A glutamate sits on a loop between two strands of the target, an HTH LytTR-type domain-containing protein from Enterococcaceae. The neighbouring strands present a mix of tyrosines, valines and charged residues. A 74-residue minibinder lays its first helix across them, with its third helix near the loop.

Target sequence: MKSTVEIVQLNEEESVYLKVHELTGTVEKALNLLTKKENFLLGELEGETFRIPFLNILYIEVVDKKSYLYTKNNVYQSSEKLYQLEEQLEVYKFLRISKSMLLNIEAILSVSPLLSGRFEATLHNGERVSISRKYVPLLKKGLGMGGRV

Starting binder: MSEAERRADEVYDIYLESKRKLRRAQAQGPITLEDAMAIAAEFRPQLSDEEFAALVKIFLELYQQFLEDLARRQ

Nothing here is measured in a lab; every structure and outcome is a computed prediction. Each design mutates the parent sequence, meaning the best binder so far, and is compared with it.

Problem: How would you rate D to A at position 13 together with R to Q at position 20?

Solution: Very harmful, by the prediction, so the parent sequence stays. In the binder's first helix, D13 forms a salt bridge with target R128. Binder R20 pairs with target E127, rests on Y70 and hydrogen bonds to Y59 and the R128 backbone. The variant cannot be placed reliably, and neither mutation can be blamed alone.

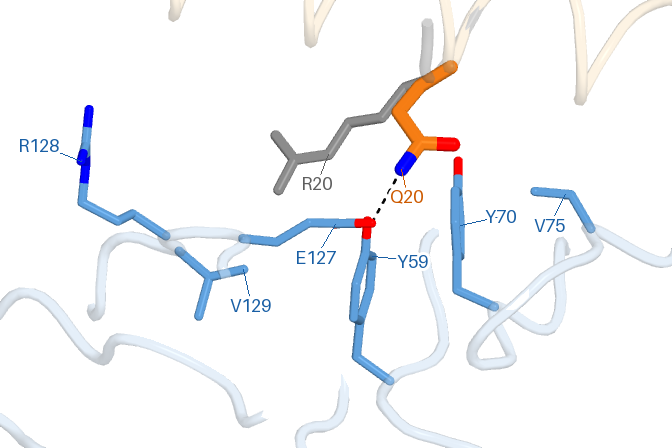
R to Q at position 20, with the old side chain gray, the new one orange, and target Y59, Y70, E127 and R128 blue. Only one of the repeated predictions is pictured each time, with dashes for its possible hydrogen bonds; some don't hold up in repeat predictions, and the text doesn't count them.

Problem: With L to D at position 16 and R to V at position 24, does the design bind less or more avidly?

Solution: Far less avidly, as modelled, and both are dropped. On the first helix, L16 lies against target E127 and R128, while binder R24 pairs with target E61, touches V63 and Y68 and hydrogen bonds to Y70. No dependable pose emerges. An acid beside E127 and a lost salt bridge could both contribute.

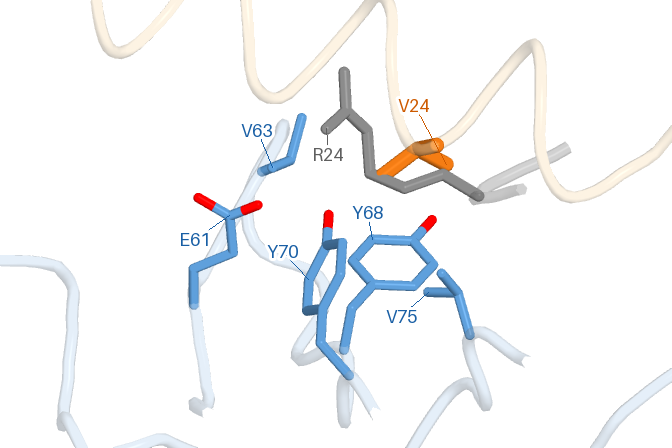
R to V at position 24, near target E61, V63, Y68 and Y70.

Problem: How does a design with R to M at position 24 and G to K at position 29 compare with the parent sequence?

Solution: It is predicted to bind much more weakly and is discarded. Methionine is long but cannot pair with target E61. Binder G29, in a loop, only grazes target E46 and G47, though its flexibility may matter. Without a trustworthy pose, both explanations remain guesses.

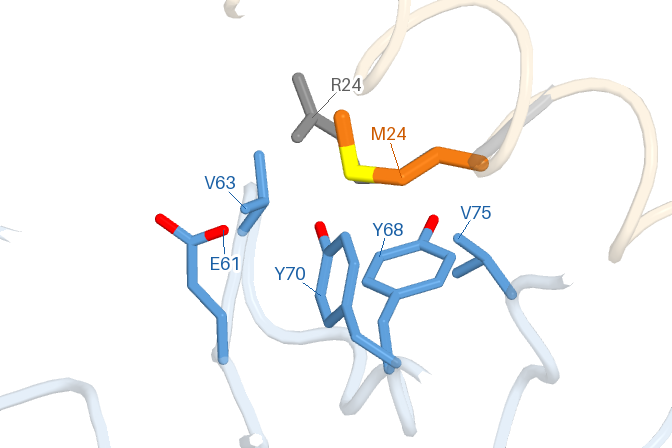
R to M at position 24, laid onto the parent's pose near target E61, V63, Y68 and Y70.

Problem: Does Q to R at position 28 make the binder hold more tightly or more loosely?

Solution: More tightly, the prediction says, and this becomes the parent sequence. At the end of the first helix, Q28 hydrogen bonds to target Y68. Arginine keeps that bond and also lies against target K66 and Y68. Its longer reach probably explains the gain, even though binder L16 loses contact with target R128.

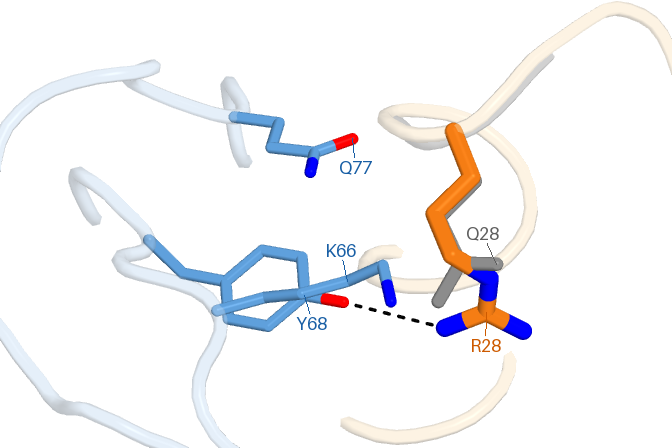
Q to R at position 28, beside target K66, Y68 and Q77.

Problem: How does D to S at position 13 rate as a change to binding?

Solution: Neutral, as computed, so the parent sequence stands. The salt bridge with target R128 becomes a hydrogen bond, which suggests that a small polar group can serve here without a charge.

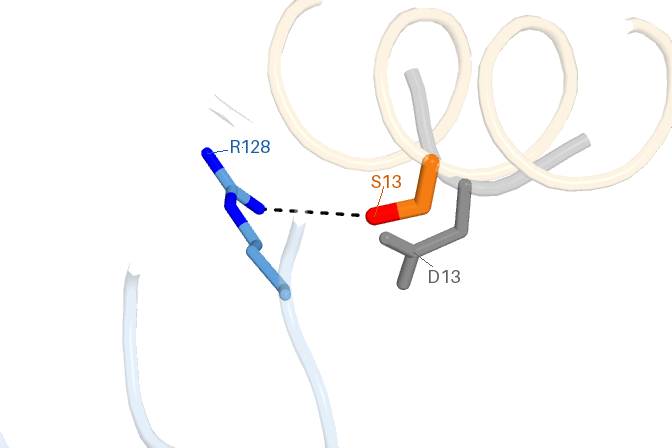
D to S at position 13, beside target R128.

Problem: Is binding less or more avid after Q to Y at position 26?

Solution: It is predicted to be far less avid, and Q26 stays. This first-helix residue shares a backbone hydrogen bond with target E46. Tyrosine leans on target L45 and E46 and hydrogen bonds to the latter, but the backbone pairing passes to binder A27, which leaves target Y68 and Q77. The ring seems to unseat the end of the helix.

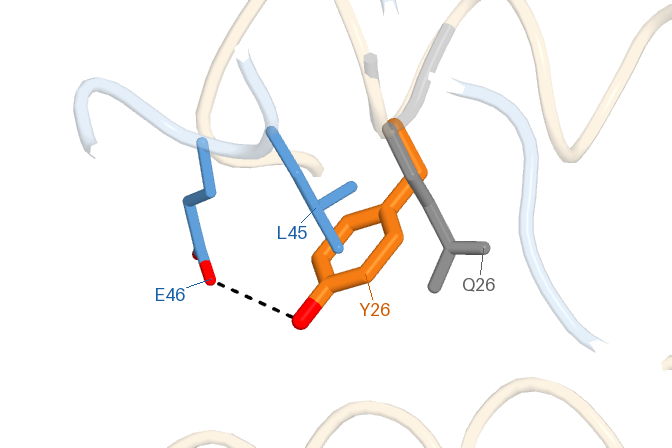
Q to Y at position 26, next to target L45 and E46.

Problem: How would you describe binding after R to I at position 28?

Solution: Much weaker in the model, so R28 is kept. Arginine contacts target K66 and Y68, whereas the variant has no reliable placement. Both glutamine and arginine hydrogen bond to Y68 from here, and isoleucine's inability to do so is a plausible cause.

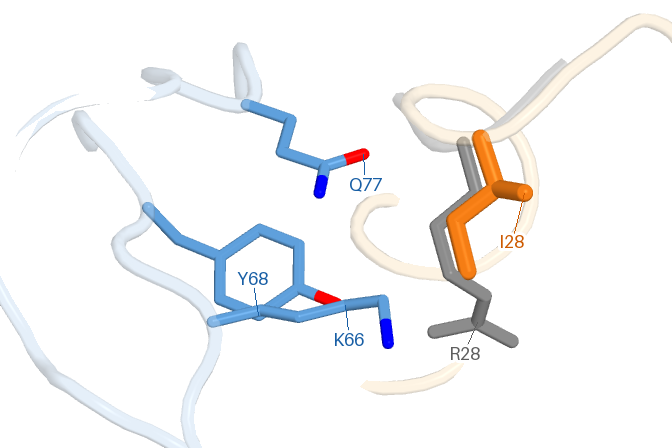
R to I at position 28, laid onto the parent's pose beside target K66, Y68 and Q77.

Problem: Does D to L at position 13 tighten or loosen binding?

Solution: It loosens predicted binding and is not retained. Leucine gives up the salt bridge and hardly reaches target R128. Taken with the serine result, this suggests that R128 prefers a polar partner.

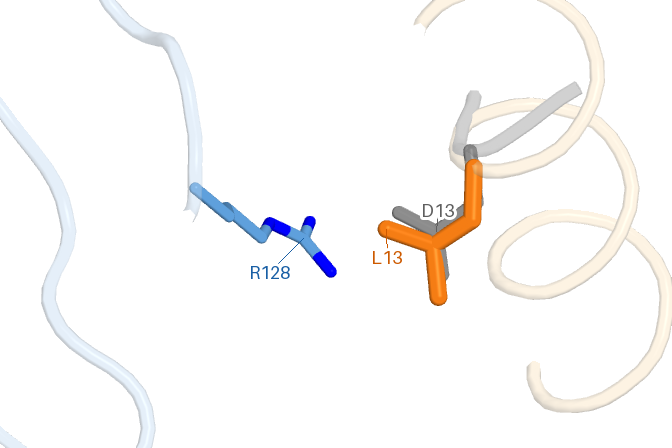
D to L at position 13, beside target R128.

Problem: What rating would you give P to E at position 30 with F to Y at position 66?

Solution: Very harmful, as computed, and neither is kept. Binder P30, in a loop, and F66, in the third helix, both rest on target E46. Tyrosine still does, but the new glutamate finds no lasting partner, and binder A27 loses target V75 and Q77. An acid near E46 may be unwelcome, though the two effects cannot be separated.

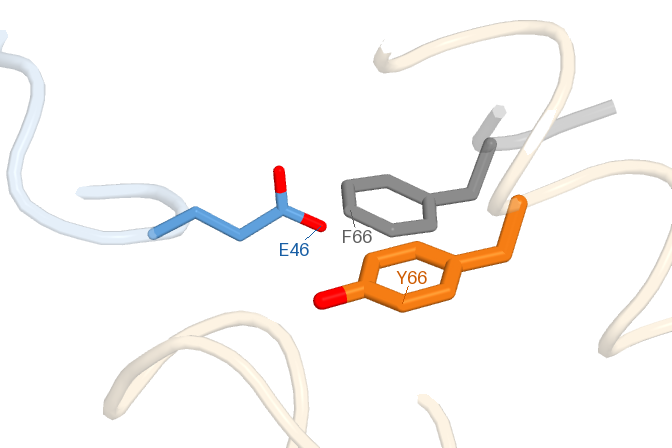
F to Y at position 66, next to target E46.

Problem: Do P to Y at position 30 and F to R at position 66 give less or more avid binding?

Solution: More avid, by the prediction, and both enter the parent sequence. Where the old residues lie against target E46, the tyrosine only brushes it and the arginine forms a salt bridge. Charge pairing is an appealing explanation, but this design isolates neither mutation.

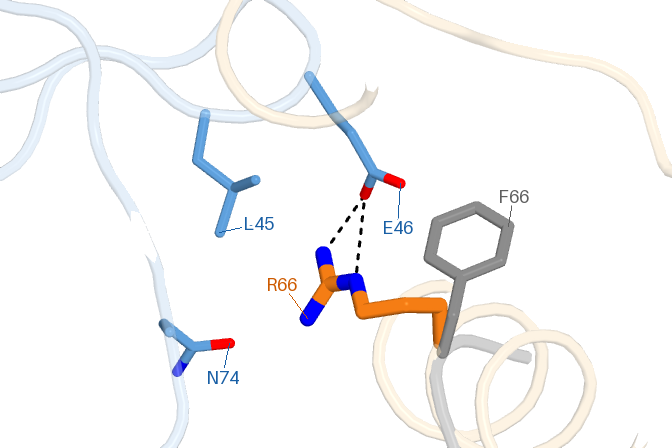
F to R at position 66, near target L45, E46 and N74.

Problem: How does L to R at position 70 compare with the parent sequence?

Solution: It is expected to bind more tightly and becomes the new parent sequence. Leucine on the third helix scarcely meets target E46, while arginine lies along it and forms a salt bridge. Added length and opposite charge probably both help.

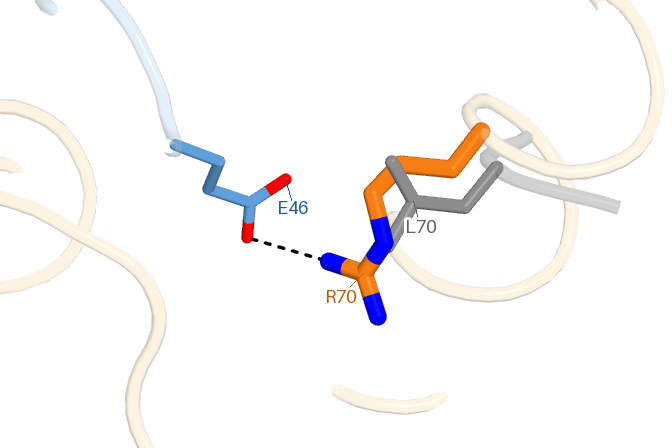
L to R at position 70, next to target E46.

Problem: Is the hold tighter or looser with R to V at position 66?

Solution: Neither; predicted binding is about the same, and R66 stays. Valine loses the contact with target L45 and the salt bridge with E46, but binder R73 now pairs with E46 and binder Q26 meets L45. These neighbours may compensate, particularly with binder R70 present.

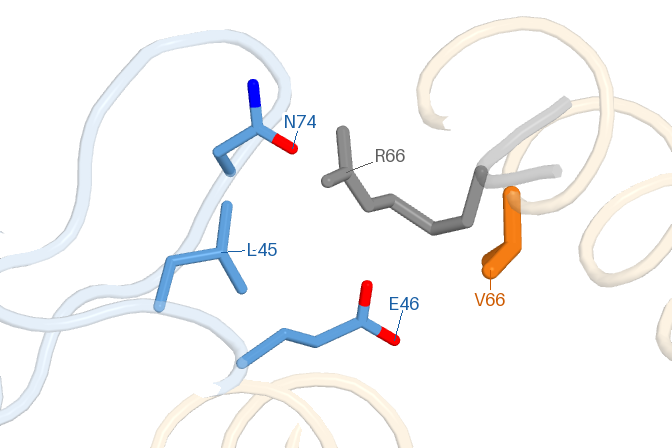
R to V at position 66, near target L45, E46 and N74.

Problem: How would you rate A to I at position 27?

Solution: Very harmful in the model, so alanine remains. Late in the first helix, A27 nestles among target Y68, V75, Y76 and Q77. Isoleucine keeps only Y68 and V75, and the pose shifts, separating binder Y12 from target G126 and R128. The space appears too small for a branched side chain.

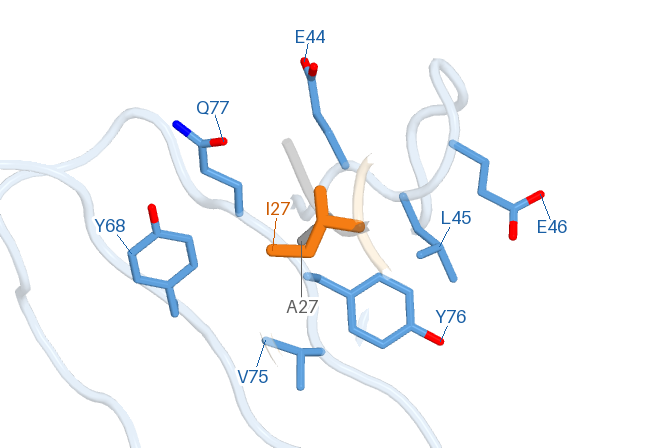
A to I at position 27, among target Y68, V75, Y76 and Q77.

Problem: Does the design with A to W at position 27 bind less or more avidly?

Solution: Far less avidly, as computed, and it is set aside. Tryptophan touches target Y68 and Q77 and gains a backbone hydrogen bond with E46, but loses V75 and Y76. Again the binder shifts and its Y12 loses the same contacts, which points to a size limit.

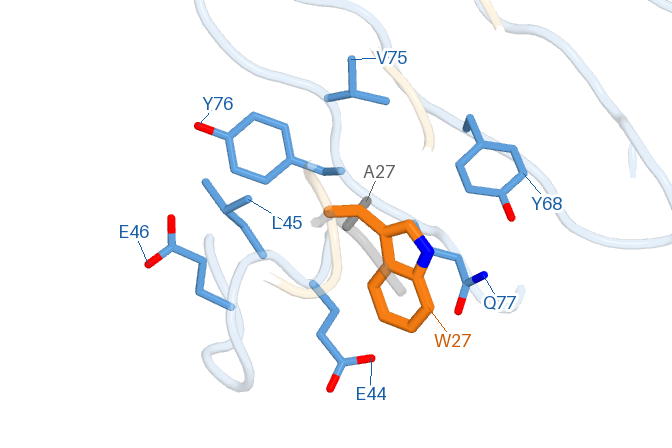
A to W at position 27, among target E46, Y68, V75 and Q77.

Problem: What happens to binding with D to Q at position 13 and R to W at position 24?

Solution: It is predicted to weaken greatly, and neither is adopted. Glutamine trades the salt bridge with target R128 for simple contact and a hydrogen bond to the G126 backbone. Tryptophan still covers target V63 and Y68 but loses E61 and Y70. Binder R20 also stops pairing with target E127, so the lost charge pairs may together explain the drop.

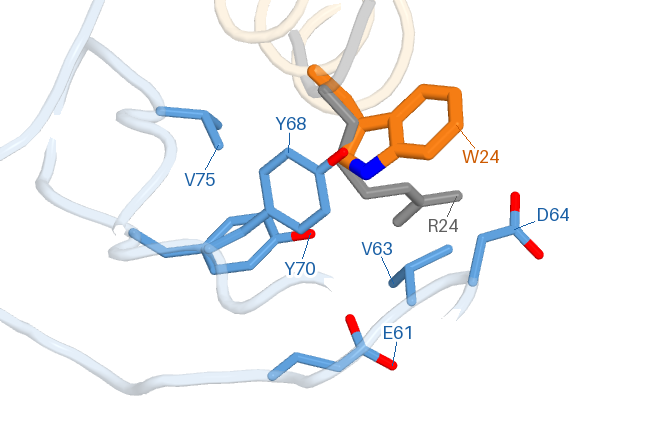
R to W at position 24, near target E61, V63, Y68 and Y70.

Problem: Would you expect tighter or looser binding from R to W at position 66?

Solution: Much looser, the model says, and the parent sequence is unchanged. Tryptophan leaves target L45 and only skims E46. Binder Q26 loses its backbone bond to E46, and binder A27 loses target Y68. Since valine forfeits the same salt bridge harmlessly, bulk is the likelier cause.

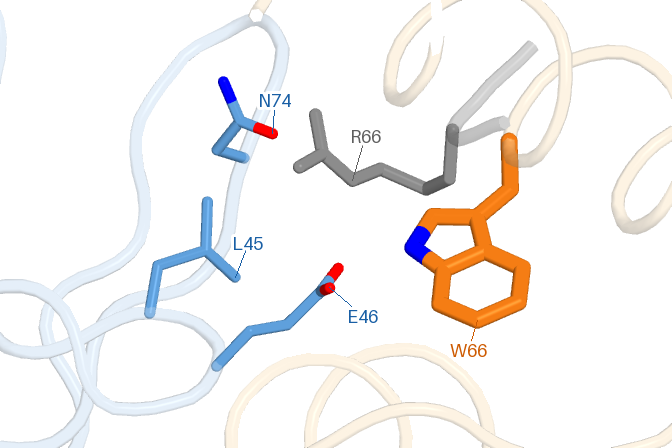
R to W at position 66, near target L45, E46 and N74.

Problem: How do R to Y at position 20 and R to L at position 70 rate together?

Solution: Very harmful, as predicted, so both arginines stay. No pose can be trusted. Restoring leucine undoes the earlier gain at target E46, and tyrosine lacks the charge that pairs binder R20 with target E127, though its share of the loss is unknown.

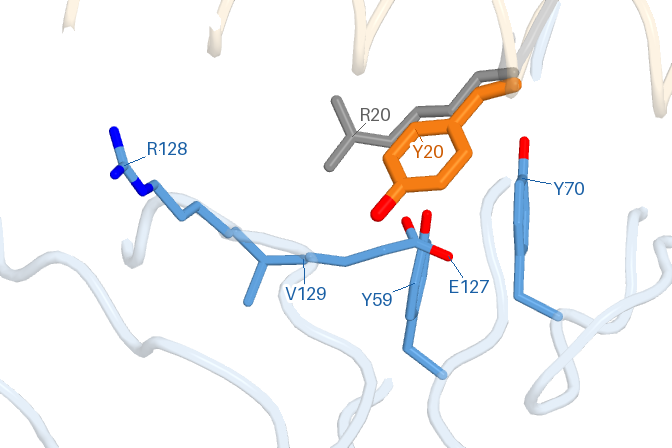
R to Y at position 20, laid onto the parent's pose near target Y59, Y70, E127 and R128.

Problem: Is binding less or more avid with R to Y at position 20 and A to L at position 27?

Solution: Far less avid in the prediction, and both are rejected. The binder takes a different pose. Tyrosine abandons target Y59, Y70 and E127 to lie on E120, R128 and V129, hydrogen bonding to E120. Leucine leaves alanine's niche for target Y70. Lost charge and crowding may both be at work.

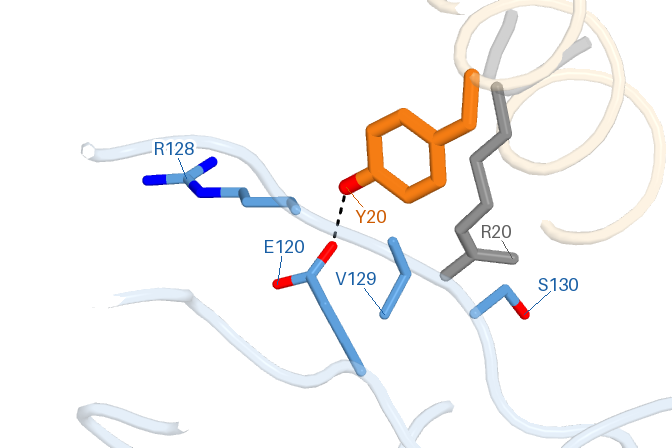
R to Y at position 20, with the old binder laid onto the new pose near target E120, R128, V129 and S130.

The best design overall carries Q to R at position 28, P to Y at position 30, F to R at position 66 and L to R at position 70. It is predicted to bind far better than the starting binder, with a confidently modelled interface.

Final binder: MSEAERRADEVYDIYLESKRKLRRAQARGYITLEDAMAIAAEFRPQLSDEEFAALVKIFLELYQQRLEDRARRQ

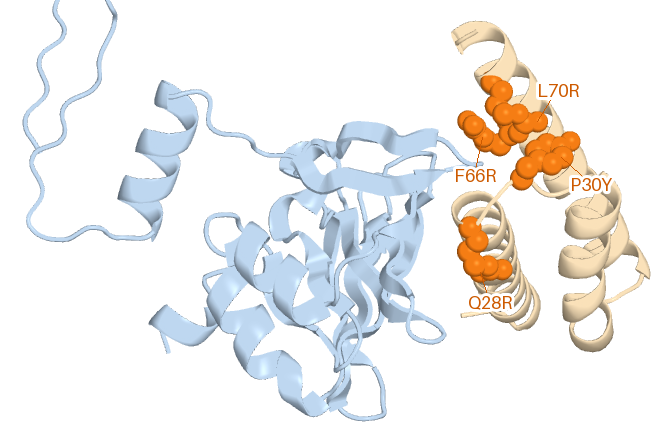
The final complex, with the target pale blue, the binder pale orange and the side chains that differ from the start as orange spheres.

For this target, the predictions favor a first helix carrying long, positive side chains: R20 toward target Y59 and E127, R24 toward target E61 and Y70, and R28 toward target Y68. The case for R20 and R24 rests on their contacts and on paired mutations only. Binder position 27 does best as a small alanine, and position 13 as aspartate or serine facing target R128, which binder D9, Y12 and L16 also contact. On the third helix, the predictions favor positive charge near target E46, most clearly from R70, with arginine or valine then acceptable at position 66.

They disfavor bulk at binder position 27, tyrosine at 26, tryptophan at 66, and hydrophobic replacements for the polar contacts at 13 and 28. Larger residues that disturb the seating of A27, or the backbone bond between binder Q26 and target E46, tend to cost more in modelled binding than their new contacts return.